A leucine sits partway along one helix of the immunity repressor, its greasy side chain flanked by an aspartate next door and a glutamine one turn on. This repressor is our target, and the binder is a 67-residue miniprotein of three helices. Every structure described here is a computed model, and every binding outcome is a prediction drawn from such models, not a measurement.

The target sequence: MATNDQDVALLQQVIAAELRAARARTGRTQEEVADLTGYHRSTVNRLLGGTRKVDVLQLIDLAKALDTTPGEILDAAQREYERKKDTGPDPK

The starting binder: MSERERGIADVREKARERIRRGNIAGAAYILILLEQIVEVYEKENPELARRARELIEEIREELRRAQ

That leucine is the target's Leu74, and its neighbours are Asp75 and Gln78. The binder meets the target mainly through helices 1 and 2. Each round makes one or two substitutions in the template, meaning the best design so far.

Round 1 tries E17R on helix 1, where the binder's Glu17 lies near the like charge of the target's Asp75. Predicted affinity falls. Reversing the charge looks attractive on paper, but the variant cannot be placed reliably on the target, so there are no contacts to explain the loss.

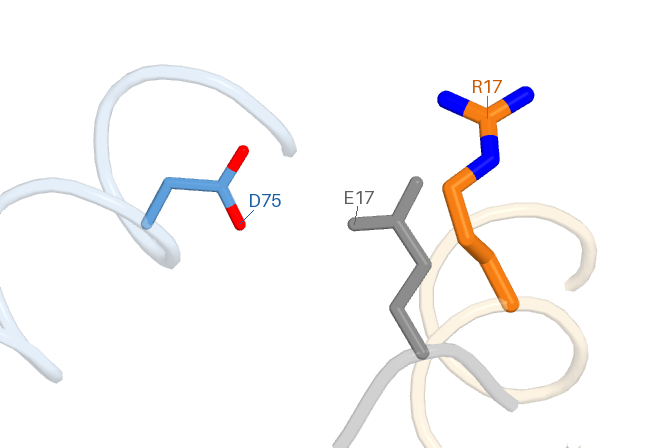
E17R beside the target's Asp75, with the old side chain in gray, the new one in orange and the target residue in blue. In every panel, a dashed line is a polar contact in that particular model; the text follows the consensus of the predictions, so the two can differ.

Round 2 moves to helix 2 with Y29F. The binder's Tyr29 rests against the target's Val8, Leu11, Gln12 and Ile15 and hydrogen-bonds to Gln12. Predicted affinity is about the same, and the template stays. Phe29 keeps Leu11 but otherwise meets the target's Leu74, Ala77 and Gln78, perhaps trading one set of contacts for another of similar worth.

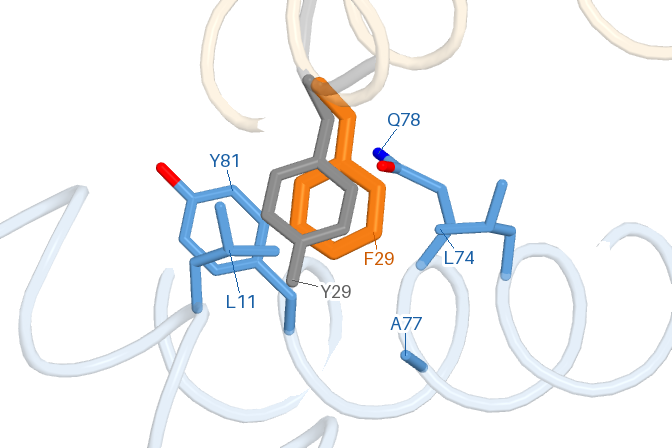
Y29F among the target's Leu11, Leu74, Ala77 and Gln78, with the old binder overlaid on the new pose.

In round 3, D10Y replaces a helix 1 aspartate that touches the target's Pro70 and hydrogen-bonds to the backbone of Gly71. The result is a poorer predicted binder, with no dependable bound arrangement. Aspartate suits the exposed backbone amides at the start of a helix, and a bulky ring may fit that spot badly.

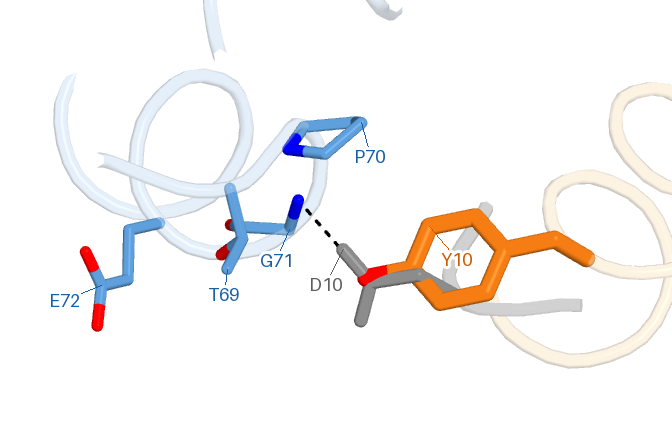
D10Y near the target's Thr69, Pro70, Gly71 and Glu72.

Round 4 pairs two substitutions, K14H/A25F. On helix 1, the binder's Lys14 lies against the target's Gly71 and forms a salt bridge with Asp75, while Ala25 on helix 2 has no regular partner. Together they bring a predicted loss, and the modelled complex is uncertain. A shorter, mostly neutral histidine would probably give up the salt bridge, though the added phenylalanine could also be responsible.

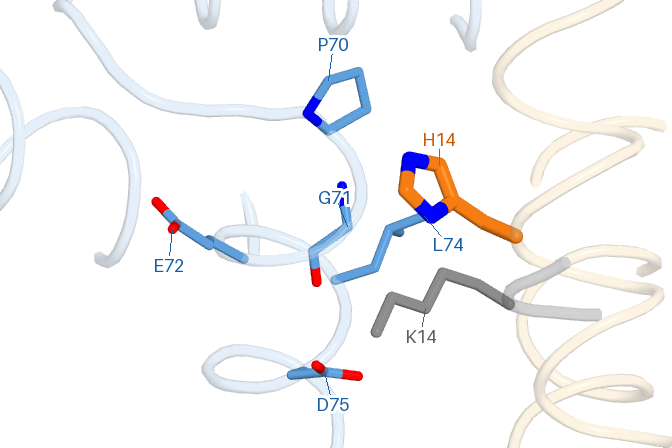
K14H with the target's Pro70, Gly71, Leu74 and Asp75.

With D10L, round 5 returns to the binder's Asp10 and its hold on the target's Pro70 and Gly71. Predicted affinity falls, and no clear binding geometry emerges. A leucine side chain cannot hydrogen-bond, so this may be another sign that large hydrophobic groups are out of place here.

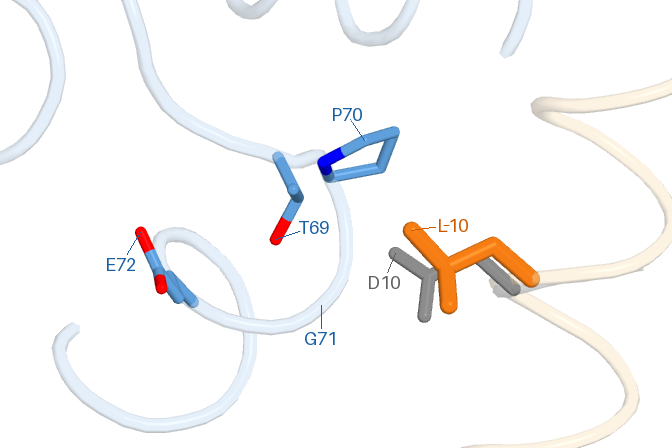
D10L alongside the target's Thr69 through Glu72.

Round 6 tests E17H, again removing the binder's negative charge near the target's Asp75. This variant is a poorer predicted binder, and its position on the target is unresolved. Since arginine and histidine both lose, Glu17 may offer something that outweighs the repulsion, such as stabilizing its own helix.

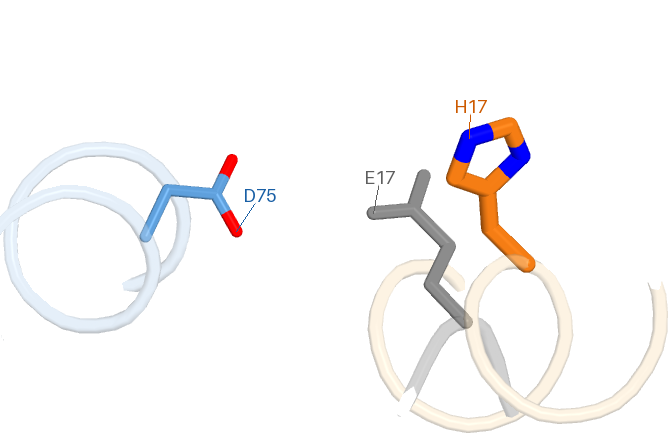
E17H next to the target's Asp75.

Round 7 makes D10Q, putting an amide where the binder's aspartate meets the target's Pro70 and the Gly71 backbone. Predicted affinity holds level, so the starting design remains the template. Gln10 still touches Pro70 but lacks the hydrogen bond. That bond therefore seems dispensable, and the losses with tyrosine and leucine more likely reflect their shape or greasiness.

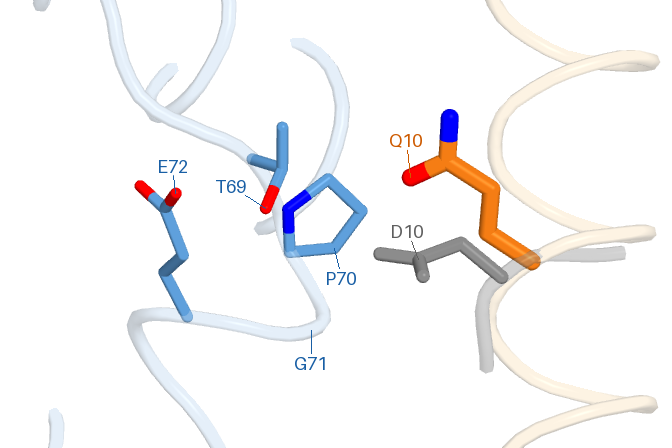
D10Q facing the target's Thr69, Pro70, Gly71 and Glu72.

Round 8 brings R18F, near the end of helix 1. The binder's Arg18 hydrogen-bonds to the backbone of the target's Leu74 and to Gln78, which it also leans against. Predicted affinity rises sharply, and R18F enters the template. Phe18 lies against Gln78 without those hydrogen bonds, and the binder's Tyr29 loses its bond to the target's Gln12. The contacts alone do not explain the gain. Plausibly, a flat ring covers this surface without the cost of stripping water from a charge.

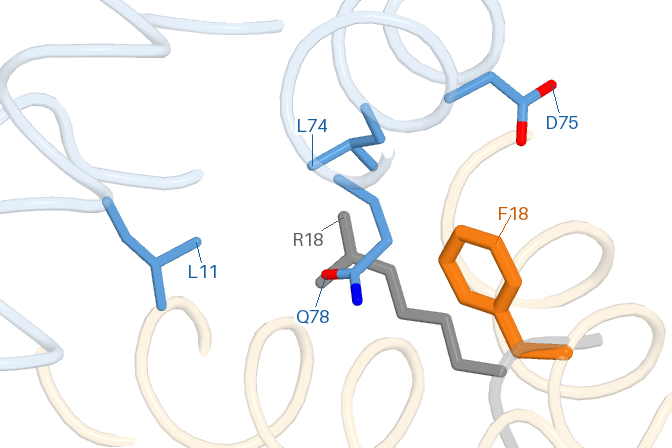
R18F with the target's Leu11, Leu74, Asp75 and Gln78.

In round 9, I30L moves the branch point of a helix 2 side chain that presses on the target's Leu74. The predicted loss is large. Leu30 still reaches Leu74, and the binder's Leu33 picks up contact with the target's Val56, so the cause is not evident. The exact shape of isoleucine may matter here.

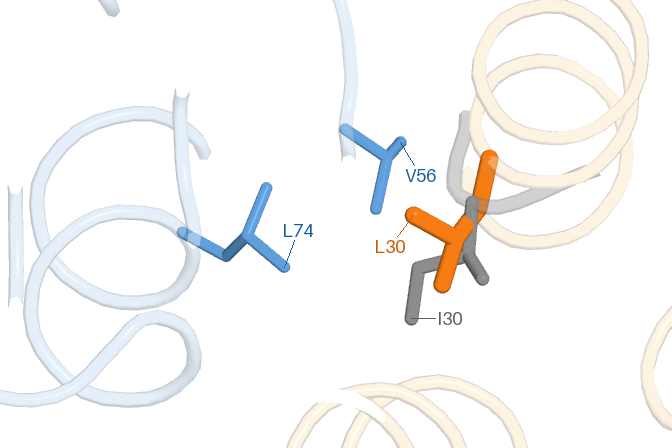
I30L near the target's Val56 and Leu74.

Round 10 adds a methyl group to helix 2 through G26A, where the binder's Gly26 only grazes the target's Gln78. There is no clear change in predicted affinity, and glycine stays. Ala26 makes fuller contact with Gln78, and the binder's Tyr29 regains its hydrogen bond to the target's Gln12. Apparently there is room for a methyl but little reward.

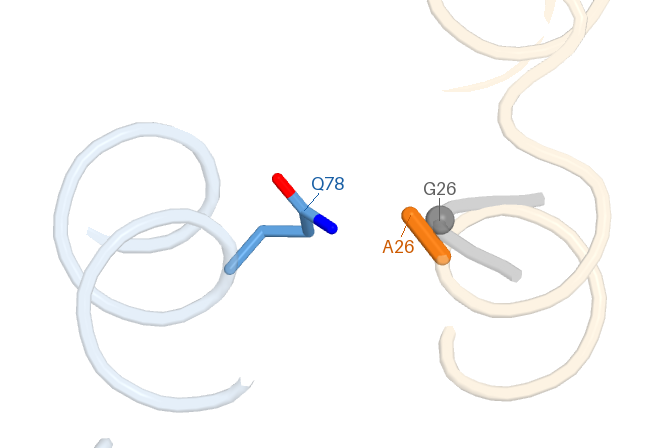
G26A beside the target's Gln78.

Round 11 makes V40R at the far end of helix 2, where the binder's Val40 has no lasting contact with the target. This is a better predicted binder and becomes the template. Arg40 forms a salt bridge with the target's Asp55, which probably outweighs its closeness to the target's positive Arg52. Elsewhere, the binder's Ile8 and Phe18 now reach the target's Ile60 and Leu74, respectively, and its Leu33 forms a backbone hydrogen bond with the target's Val56. The binder's Tyr41 lets go of the target's Leu57.

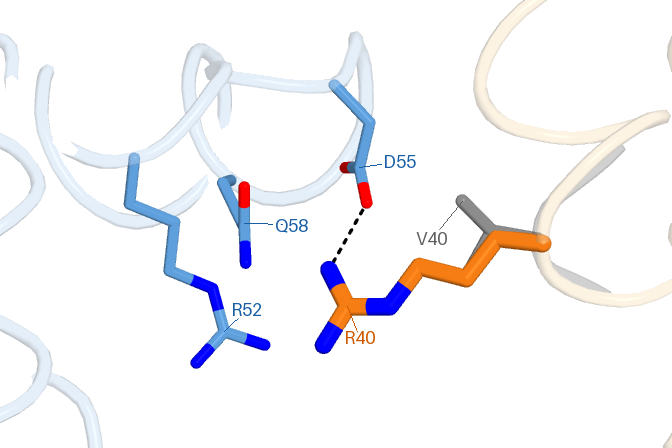
V40R among the target's Arg52, Asp55 and Gln58.

Round 12 changes helix 1 with K14R/R21S. The binder's Lys14 now lies across the target's Gly71, Leu74 and Asp75 and pairs with the aspartate's charge, while the binder's Arg21 just brushes Asp75. Predicted affinity falls steeply. Ser21 is out of contact, but Arg14 keeps the lysine's interactions and adds a hydrogen bond to the Gly71 backbone. The contacts leave the loss unexplained, and either substitution could be responsible.

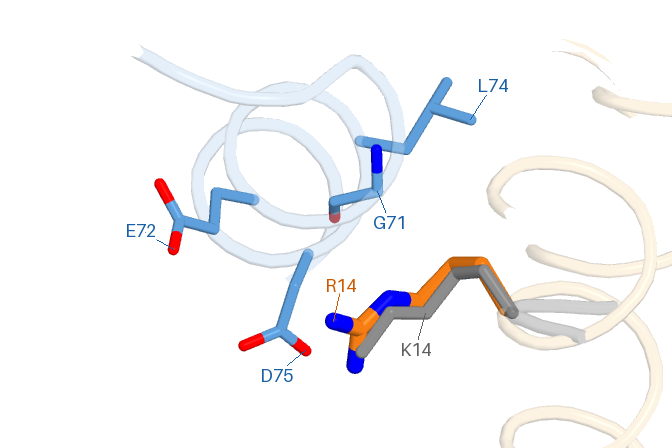
K14R with the target's Gly71, Glu72, Leu74 and Asp75.

Round 13 tries N23S/G26Y. Asn23, in the loop between binder helices 1 and 2, touches and hydrogen-bonds to the target's Gln78, which the binder's Gly26 skims. The pair makes a much poorer predicted binder. Ser23 loses the hydrogen bond, while Tyr26 reaches the target's Leu11, Leu74 and Gln78 and bonds to the Leu74 backbone. The binder's Ile30 comes off Leu74, and its Leu33 loses the backbone bond to the target's Val56. The ring may wedge helix 2 away, though its effect cannot be separated from the serine's.

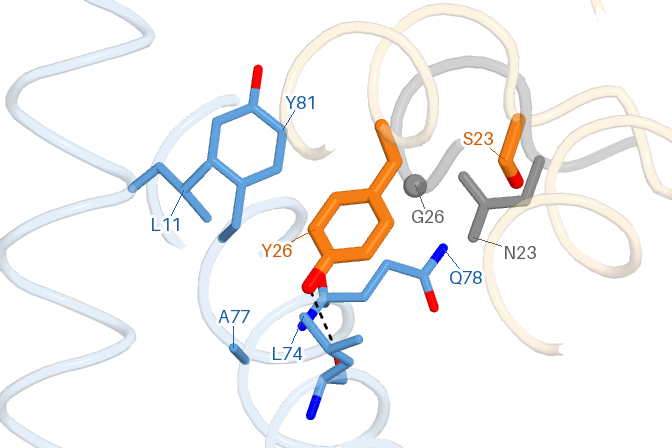
N23S/G26Y near the target's Leu11, Leu74, Gln78 and Tyr81.

Round 14 combines D10E/F18R. In this template the binder's Asp10 touches the target's Pro70 and hydrogen-bonds to Thr69 and Gly71, while the binder's Phe18 covers Leu74 and Gln78. The outcome is a predicted loss. Glu10 preserves the aspartate's bonds, and Arg18 bonds to Gln78 and the Leu74 backbone and forms a salt bridge with the target's Asp75. Given round 8, losing the ring is the likelier cause, despite all these polar contacts.

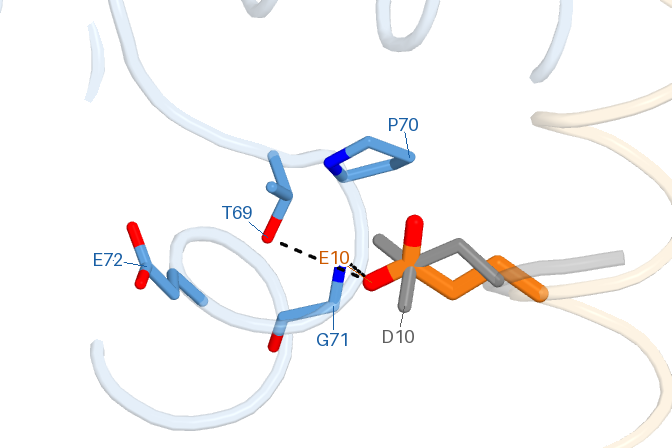
D10E alongside the target's Thr69, Pro70, Gly71 and Glu72.

Round 15 tests D10E/Y29V. The binder's Asp10 has the same partners as before, and its Tyr29 now sits against the target's Leu11, Gln78 and Tyr81. A large predicted gain follows, and both substitutions join the template. Glu10 keeps only a glancing contact with Pro70, whereas Val29 nestles among the target's Leu11, Ile15, Leu74 and Gln78. The binder's Ile8 gains the target's Val56 and Leu57, and its Ala25 reaches Tyr81. A compact valine may let the helices settle closer, but neither substitution is tested alone, so the credit belongs to the pair.

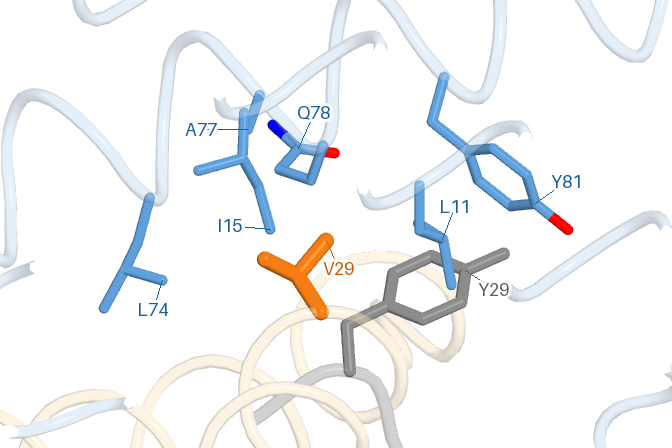
Y29V among the target's Leu11, Ile15, Leu74, Gln78 and Tyr81.

In round 16, K14Y/G26S replaces the binder lysine that spans the target's Gly71, Leu74 and Asp75, along with the glycine at the fringe of Gln78. Predicted affinity falls a long way. Tyr14 rests on the target's Pro70 and Gly71 with no salt bridge, and Ser26 makes only faint contacts. The binder's Arg4 also loses its salt bridge to the target's Asp61. Lost charge pairing is a reasonable explanation, though the serine may contribute.

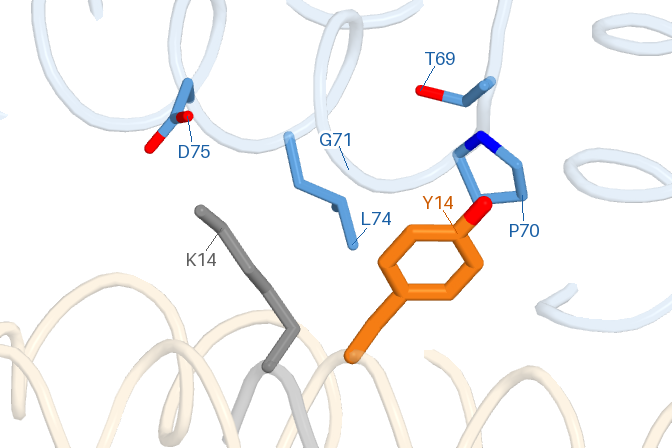
K14Y with the target's Pro70, Gly71, Leu74 and Asp75.

Round 17 visits helix 3 with L63W, where the binder's Leu63 touches the target's Met1. Predicted affinity hardly moves, and the template keeps its leucine. Trp63 meets the same methionine, as does the binder's Ala27 now. A chain end is often mobile and may offer a larger ring little to grip.

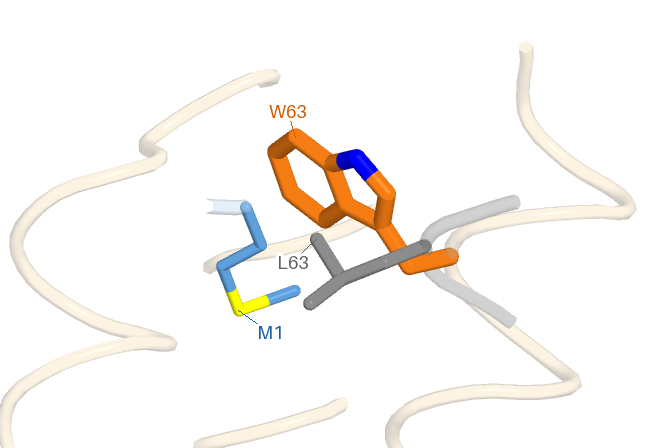
L63W beside the target's Met1.

Round 18 makes F18K/L31A. The binder's Phe18 lies over the target's Leu74 and Gln78, and Leu31 on helix 2 contacts the target's Met1. The variant is a far poorer predicted binder. Lys18 forms a salt bridge with Asp75 and a hydrogen bond with Gln78, while Ala31 falls out of contact. This fits a preference for a ring over a positive charge at position 18, although trimming Leu31 could matter too.

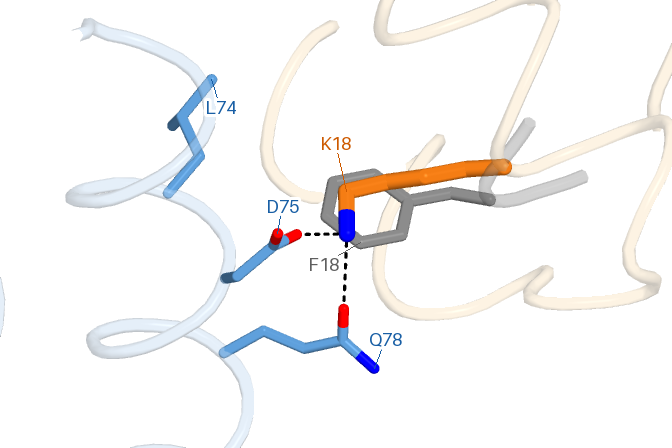
F18K facing the target's Leu74, Asp75 and Gln78.

Round 19 tries R4A/E10D on helix 1. The binder's Arg4 lies along the target's Leu57 and pairs with Asp61, while its Glu10 lightly brushes Pro70. The predicted loss is severe. Ala4 still touches Leu57 but cannot form the salt bridge, and Asp10 finds no steady partner. The binder's Ile8 also leaves the target's Val56 and Ile60. This end of the helix may have lost an anchor, but a role for E10D cannot be excluded.

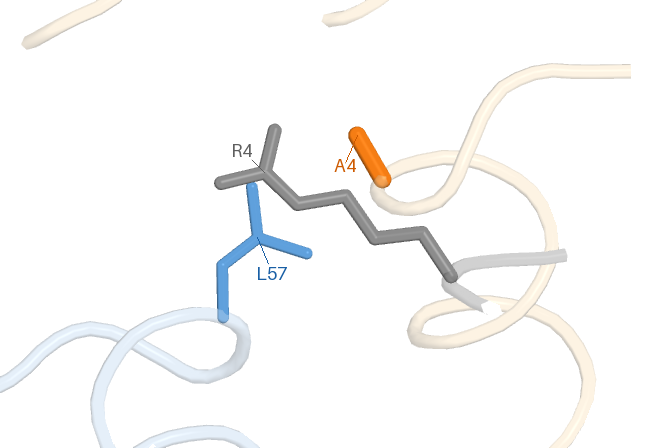
R4A near the target's Leu57, with the old binder overlaid on the new pose.

The best design overall is the template from round 15. It carries D10E/R18F/Y29V/V40R, has a confidently modelled interface and is a far better predicted binder than the start.

Its sequence: MSERERGIAEVREKAREFIRRGNIAGAAVILILLEQIVERYEKENPELARRARELIEEIREELRRAQ

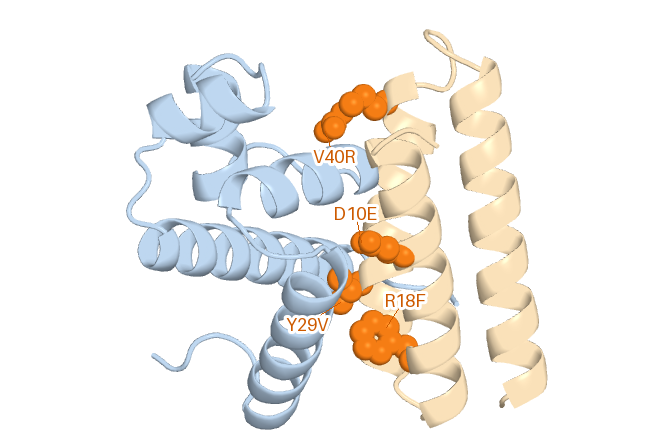
The whole final complex, with the target in pale blue, the binder in pale orange and the side chains of D10E/R18F/Y29V/V40R as orange spheres.

Against this target, the predictions favor a closely fitted hydrophobic centre. Around the target's Leu74 and Gln78, that means phenylalanine at binder position 18, isoleucine at 30 and a small residue at 26. Valine at 29 is favored in company with glutamate at 10. The binder's Ile8, Leu33 and Ile37 extend the greasy surface over the target's Val56 and its neighbours.

Around that centre, the favored design pairs positive side chains with the target's acids: binder Arg4 with Asp61, Lys14 with Asp75 and Arg40 with Asp55. Of these, only Arg40 is supported by a single substitution.

The predictions argue against tyrosine or leucine at binder position 10, arginine or histidine at 17, a positive charge at 18 and leucine at 30. Replacing Arg4 or Lys14, or putting a large ring at 26, also looks risky, though that evidence comes from paired substitutions. Near the target's Leu74, nonpolar side chains of a fitting shape appear to count for more than extra hydrogen bonds.